# Replacing side chains in a minibinder for a bulb-type lectin domain

The target is a bulb-type lectin domain-containing protein from Polyangiaceae. The site spans several strands and their neighbouring loops, and mixes hydrophobic, polar and charged residues.

Target sequence: MRQTLCFAIAAAGLMSFASIAEAKDRLGPDEVLNKGDSLTSNNGVYSLVCQQDGNLVLYIKGGSRALWASRTDGKAITGCIMQGDGNLVLYAYSGRAVWATGTHGHPGAYLVVQDDGNVVIYSLEGKALWATGTHH

Starting minibinder, 92 residues: QKKKKLEKEEEKEEKEARKKMKKAIKFLKKNGFSKEFIRSFKKMGKDDVLFFALLNFLTKLISGEKTSPPPKNFPGISPDDYEKLKKLVEKQ

Backbone model:
């Protein structure tokens, strides 16, 4: 958004840092969650972590309890990607897909970590295509 | 024990990736893709999941396996490069 660029210039860097430091609750098309990085729900309670051990894990309250996992620990992954085709994929160092949601064929789909504890892939039209089923 | 297993898995996968990368670069050159795109693809590091997504896509495209349209946000990909990839996918 143009307002973000105005922040970067007008705020002499401070507002830019504040904008960059804000937690993300979602991945849009072709956005990446690098190993060690996480998405966090807006209420701060739930975090989806792309782990160094190859597991994609949903935690509650700062990672004290796992609510869901891809169960790919011990696999050598390069990171996690929300592809522009709507598929969420964990790729190996060969380019082999280690795990995926299988939600290809939905251009513009996006991944959300919700305040209710569910993690959902929505189509561009707002239809739920996939979920962890971890809502409260 | 898990750390050594993960390192062995990574090494095996990297050997396979080098073979796929060689084929992908040859394919891109043969089909007249831009030097910037090819250069960017060659420079992508092993910790960049975008590289491995592109490698998966190109491997499927070369083998004739059905694949989704490529991601638009790869470094160095021009609109012309992207449209060439889309046309090649459509011909499968």
């Amino acid at each position: 958004m143009r307002q973000t660029l105005c922040f970067a210039i007008a705020a002499a860097g401070l507002m830019s840092f504040a904008s960059i430091a804000e937690a993300k609750d979602r991945l849009g098309p072709d956005e990446v969650l690098n190993k060690g990085d996480s998405l966090t729900s807006n209420n701060g309670v739930y975090s989806l972590v792309c782990q160094q051990d190859g597991n994609l894990v949903l935690y509650i309250k700062g990672g004290s309890r796992a609510l869901w996992a891809s169960r790919t620990d011990g696999k050598a992954i390069t990171g996690c990607i929300m592809q522009g085709d709507g598929n969420l994929v964990l790729y190996a160092y060969s380019g082999r897909a280690v795990w995926a949601t299988g939600t290809h064929g939905h251009p513009g789909a996006y991944l959300v970590v919700q305040d209710d504890g569910n993690v959902v892939i929505y189509s561009l039209e707002g239809k739920a295509l996939w979920a962890t089923g971890t809502h409260h | 024990q898990k750390k050594k297993k993960l390192e062995k898995e990574e090494e095996k996968e990297e050997k396979e990736a080098r073979k796929k990368m060689k084929k992908a670069i040859k394919f891109l050159k043969k089909n007249g893709f831009s030097k910037e795109f090819i250069r960017s693809f060659k420079k992508m590091g092993k910790d960049d999941v975008l590289f491995f997504a592109l490698l998966n896509f190109l491997t499927k495209l070369i083998s004739g396996e059905k694949t989704s349209p490529p991601p638009k946000n790869f470094p160095g990909i021009s609109p012309d490069d992207y449209e060439k990839l889309k046309k090649l996918v459509e011909k499968q």

Initially, the binder's helix 1 lies along target G74–A76 and A92–S94 and forms salt bridges with target R96. Helix 3 covers the target's strand residues V32, T78, G79, I81 and Y91, while a later binder loop reaches target D30 and D85.

All structures here are computed, and every effect on binding is judged from a modelled interface rather than measured. Each candidate makes one replacement in the running best, beginning with the starting binder.

## S68→I

Q: What does S68→I do in the binder's later loop?

A: It comes out behind in the prediction. Serine hydrogen-bonds to target D85. Isoleucine still touches that residue and reaches target H104, but has no hydroxyl to keep the bond. Binder D47 also loses its hydrogen bond to target Y93, and the added packing apparently does not compensate.

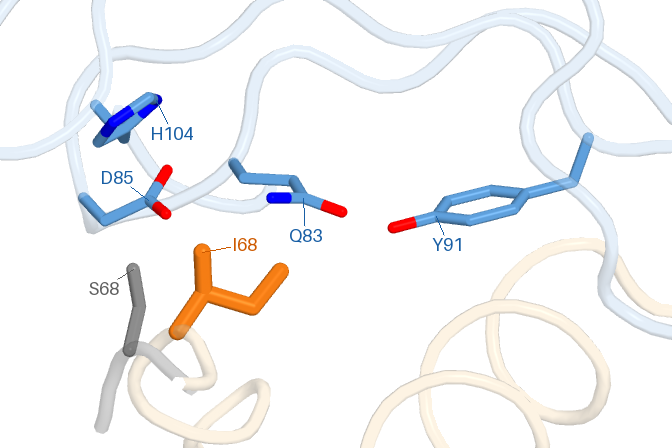
S68→I, with the old side chain gray, the new one orange, and target Q83, D85, Y91 and H104 blue. Here and below, any dashes link polar atoms that lie close in one sampled model; the description keeps to bonds found in a majority of the models.

## K20→L

Q: How does K20→L in helix 1 fare?

A: This replacement is expected to reduce affinity. Lysine donates a hydrogen bond to the backbone of target S94, whereas the shorter, nonpolar leucine only grazes that residue. The missing donor is a likely cause, although the bond from binder D47 to target Y93 disappears too.

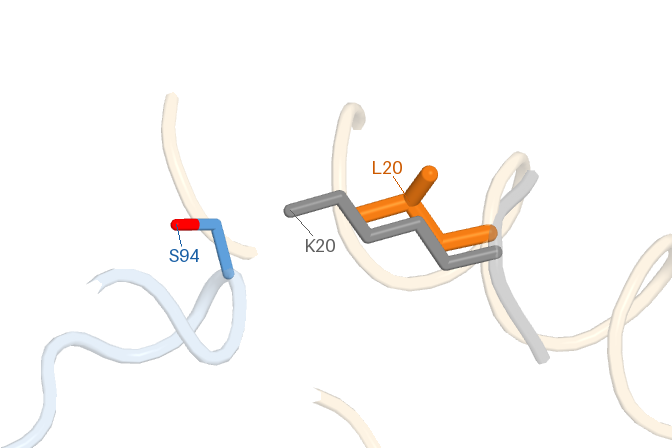
K20→L beside target S94.

## A17→T

Q: What follows from A17→T in helix 1?

A: The candidate falls behind in the prediction. Alanine rests against target S94, while threonine hydrogen-bonds to the backbone of target Y93 and S94. Binder E13 and E14 lose their packing against target A92 and Y93, respectively, suggesting that the new bonds come at the expense of the helix's fit.

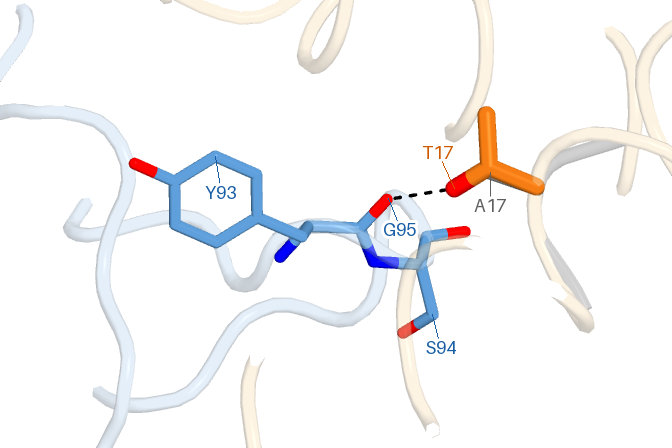
A17→T with target Y93, S94 and G95.

## V49→F

Q: What happens with V49→F in helix 3?

A: Affinity is expected to drop. Valine nestles among target V32, T78, G79, I81 and Y91. Phenylalanine, though larger, loses the last two, and binder L50 comes away from target V32. The ring is probably too bulky to settle into this patch.

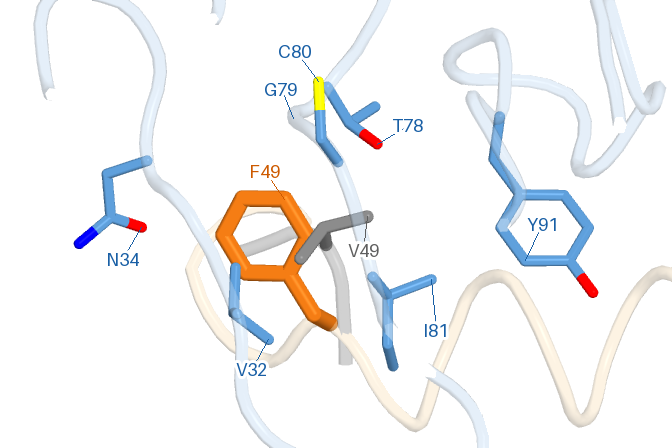
V49→F among target V32, T78, G79, I81 and Y91.

## A17→H

Q: How does A17→H compare with the running best?

A: It comes out behind in the prediction. Histidine trades alanine's packing against target S94 for a hydrogen bond to the backbone of target Y93. Binder E10, E13 and E16 each lose some packing on that target loop. As with threonine, a new polar bond seems to unsettle the neighbours, despite some gains elsewhere.

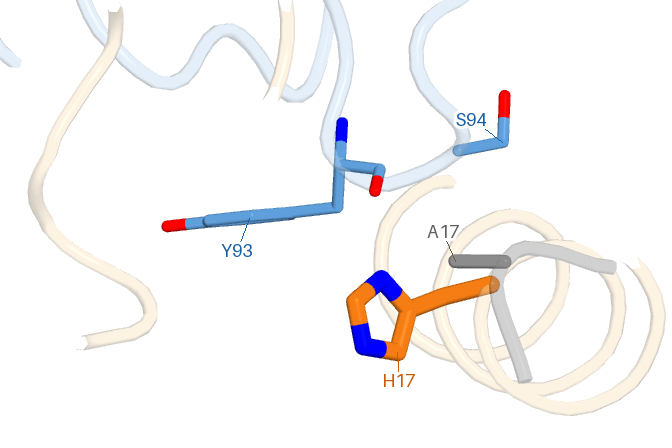
A17→H next to target Y93 and S94.

## L55→K

Q: What is the effect of L55→K in helix 3?

A: It lands far behind in the prediction. Leucine only brushes target S94 and G95, yet with lysine the binder cannot be placed on the target with confidence. Such light contacts do not explain the result. Possibly the leucine supports the binder's own fold in a way a charged residue cannot.

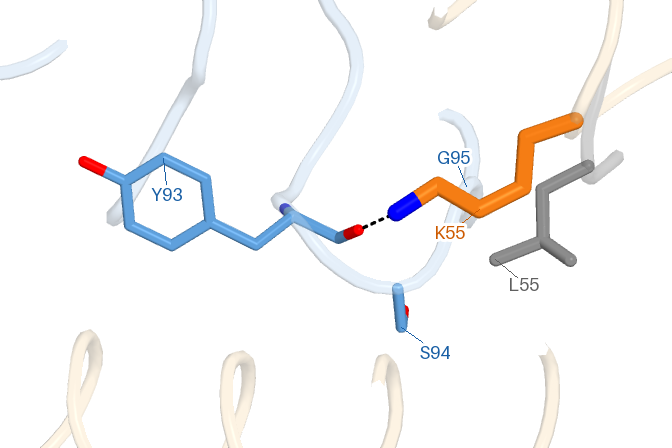
L55→K with target Y93, S94 and G95.

## F57→V

Q: Where does F57→V in helix 3 leave the design?

A: It comes out far ahead in the prediction and becomes the running best. Neither side chain touches the target consistently, so the effect appears indirect. Binder E10 gains a salt bridge to target K35, binder L6 meets target D53, and the backbone of binder V49 hydrogen-bonds to target N34. Some contacts go, including the bond between binder S68 and target D85. The smaller residue may let the helices settle differently against the site.

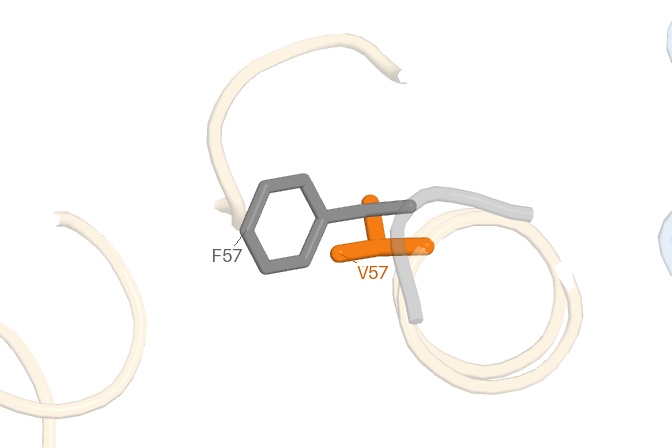
F57→V, with no target residue near enough to be drawn.

## E16→R

Q: With V57 carried forward, what does E16→R do in helix 1?

A: It is expected to reduce affinity. Both side chains lie against target S94, but arginine brings a positive charge close to target R96, making repulsion a plausible cause. Binder V49 also loses contact with target I81.

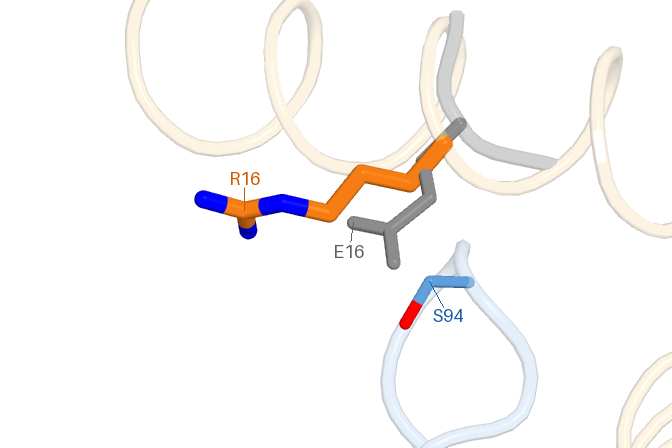
E16→R beside target S94.

## F52→A

Q: How does F52→A in helix 3 turn out?

A: This candidate is expected to enhance affinity and takes over as the running best. Phenylalanine touches target T78, Y93 and G95, whereas alanine sits against target Y91. Although a few other contacts are lost, binder E10 gains a hydrogen bond to target Y93, and binder E9 and K20 gain packing. Removing the ring may give helix 1 room to fit the target's loops better.

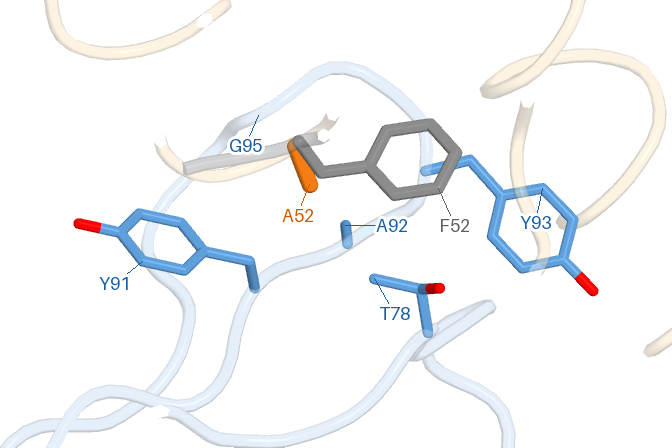
F52→A among target T78, Y91, A92, Y93 and G95.

## K20→R

Q: On the F52→A/F57→V binder, what comes of K20→R?

A: The prediction is about level, so lysine stays. Arginine keeps the packing and backbone hydrogen bond at target S94, losing only the bond to its side chain. Taken with the leucine result, this suggests that a long donor reaching the target's backbone is what matters.

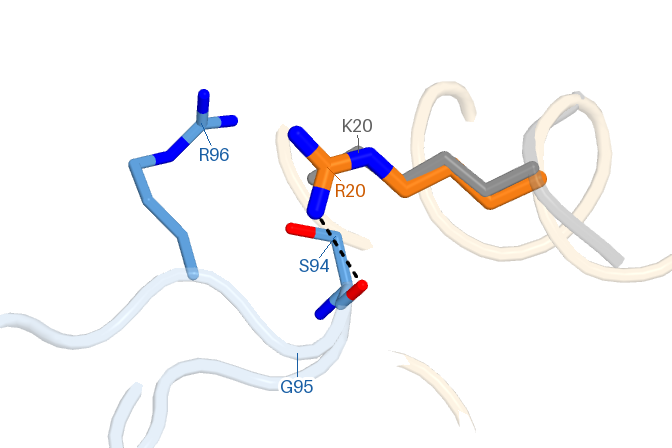
K20→R with target S94, G95 and R96.

## E13→K

Q: What does the charge reversal E13→K do in helix 1?

A: It puts the candidate behind in the prediction. Glutamate lies against target A76, A92 and Y93, hydrogen-bonds to target S94 and forms a salt bridge with target R96. Lysine keeps none of this and places a like charge near that arginine. A new salt bridge from binder D47 to target K35 apparently cannot offset the change.

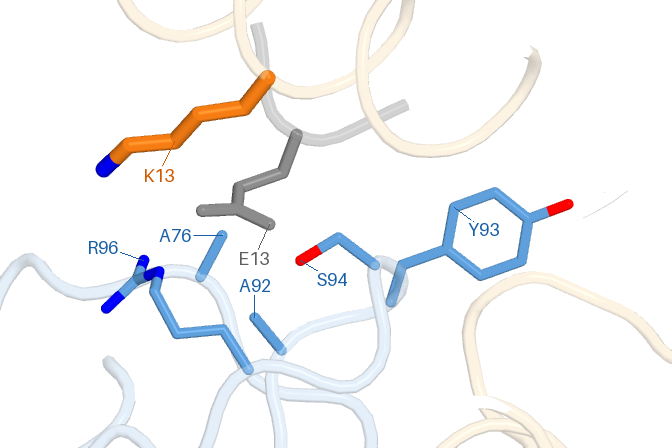
E13→K among target A76, A92, Y93, S94 and R96.

## F51→I

Q: How does F51→I in helix 3 fare?

A: Expected affinity is about the same, and the running best stands. Phenylalanine just skims target Y93, and isoleucine makes no lasting contact, so there seems to be little to lose. A new backbone hydrogen bond from binder D47 to target T78 brings no evident advantage.

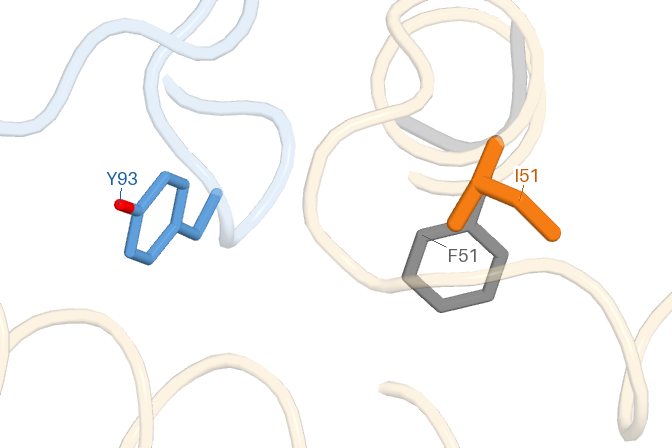
F51→I with target Y93.

## L6→I

Q: What about L6→I, early in helix 1?

A: It comes out even in the prediction and is not kept. Leucine and isoleucine both rest on target G74, a contact that seems indifferent to where the side chain branches.

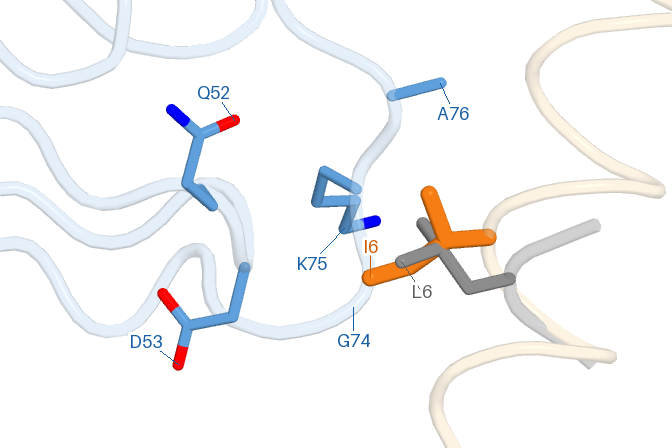
L6→I near target Q52, D53, G74, K75 and A76.

## E13→H

Q: What is the result of E13→H?

A: Predicted affinity holds roughly steady, and glutamate stays. Histidine gives up the salt bridge to target R96, but touches target A92 and S94 and hydrogen-bonds to the latter. Binder E16 now pairs with target R96, which may cover the loss. Unlike lysine, histidine is mostly uncharged at neutral pH, which could explain why it is tolerated.

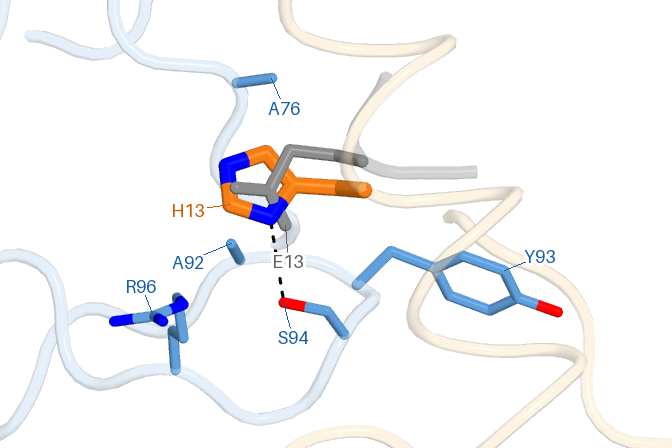
E13→H with target A76, A92, Y93, S94 and R96.

## E16→D

Q: What happens when E16→D shortens the side chain?

A: The candidate is roughly tied in the prediction and is set aside. Aspartate keeps the negative charge but hardly reaches target S94, suggesting that glutamate's packing there contributes little.

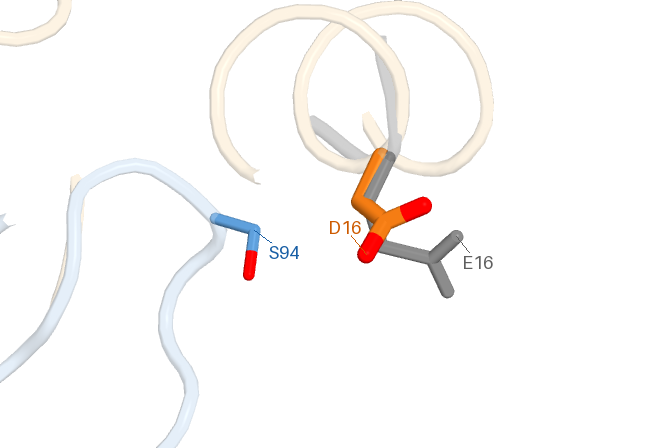
E16→D beside target S94.

## A17→M

Q: How does A17→M compare with the running best?

A: It comes out ahead in the prediction and is carried forward. Alanine touches only target S94, while methionine lies against target Y93 as well. Binder D48 loses a backbone hydrogen bond to target T78. A flexible, nonpolar chain probably follows this surface better than polar threonine or histidine, though those were tried on the starting binder.

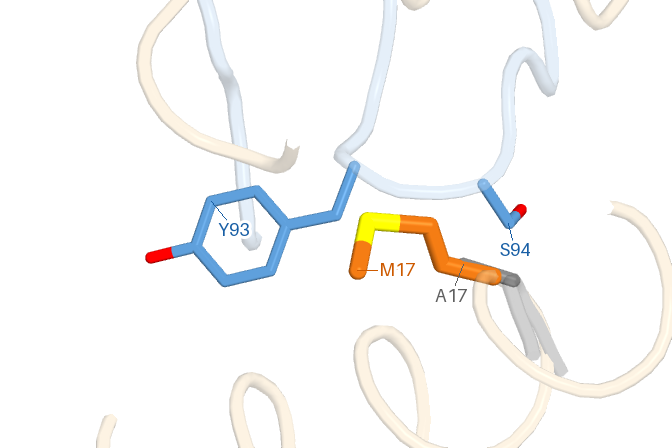
A17→M next to target Y93 and S94.

## E16→Q

Q: With M17 in place, what does E16→Q do?

A: No clear change in affinity is expected, so glutamate remains. Glutamine removes the charge and loosens the contact with target S94, while binder E14 gains packing against target Y93. Alongside aspartate and arginine, this suggests that the position accepts acidic or neutral residues more readily than a positive one.

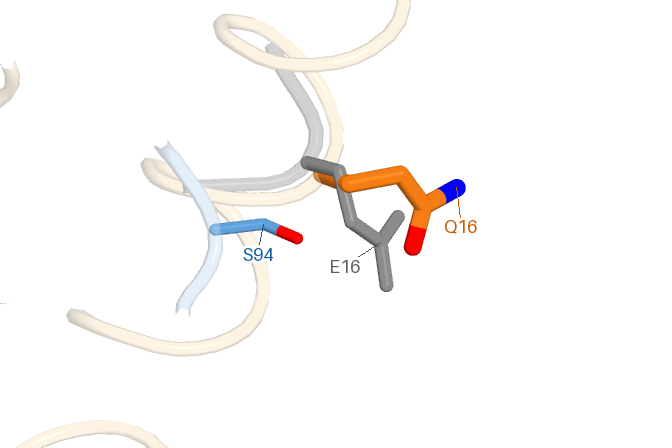
E16→Q beside target S94.

## K72→Y

Q: What does K72→Y do in the binder's later loop?

A: It finishes level in the prediction and is not adopted. Tyrosine adds packing against target D30 and keeps the hydrogen bond to it. That bond comes from the binder's backbone, which may be why the side chain makes little difference.

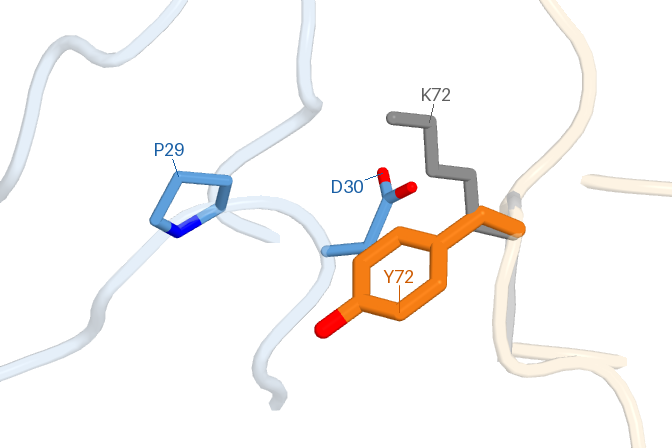
K72→Y with target P29 and D30.

## A53→K

Q: How does A53→K in helix 3 turn out?

A: Expected affinity is essentially unchanged, and alanine stays. Lysine keeps alanine's contacts with target I81 and Y91, reaches target Q83, and hydrogen-bonds to target Q83 and Y91. The cost of ordering a long, charged chain and stripping away its water may cancel these gains.

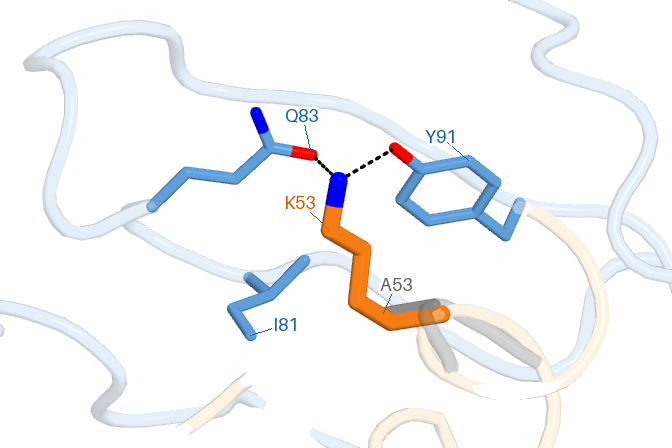
A53→K among target I81, Q83 and Y91.

## The resulting design

The overall best carries A17→M/F52→A/F57→V. It comes out far ahead of the start in the prediction, and its interface is modelled with confidence.

Final sequence: QKKKKLEKEEEKEEKEMRKKMKKAIKFLKKNGFSKEFIRSFKKMGKDDVLFAALLNVLTKLISGEKTSPPPKNFPGISPDDYEKLKKLVEKQ

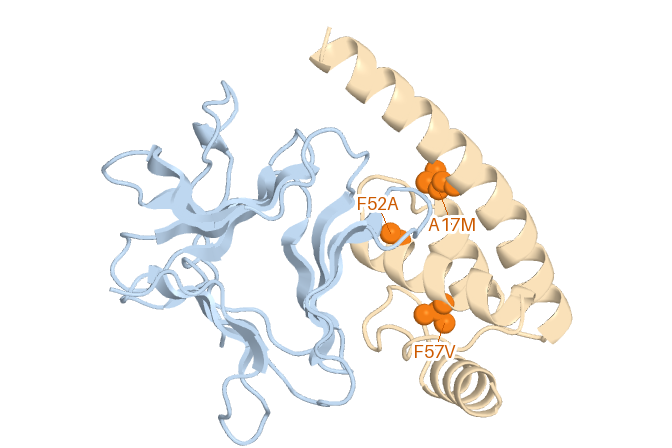
The whole final complex, with the target pale blue, the binder pale orange and the side chains changed by A17→M/F52→A/F57→V as orange spheres.

## What this target wants from a binder

Along helix 1, the predictions favor a close fit to target Y93, S94 and R96. Binder E9 and E13 supply the salt bridges, though histidine is tolerated at 13. Binder position 17 does best with flexible, nonpolar methionine, and position 20 with a long hydrogen-bond donor, lysine or arginine.

Along helix 3, they favor compact side chains over the target's strands: valine at binder position 49 and alanine at 52, with either alanine or lysine at 53. Binder N56, never varied, hydrogen-bonds to the backbone of target G95. Leucine is worth keeping at binder position 55, and valine at 57 gives the largest predicted gain without any steady target contact.

The predictions argue against positive charge at binder positions 13 and 16 near target R96, lysine at 55, phenylalanine at 49, 52 or 57, and threonine or histidine at 17. In the starting binder, they also disfavor trading the hydrogen bonds at 20 and 68 for nonpolar side chains. Extra contacts alone, as at 53 and 72, are not enough to raise expected affinity.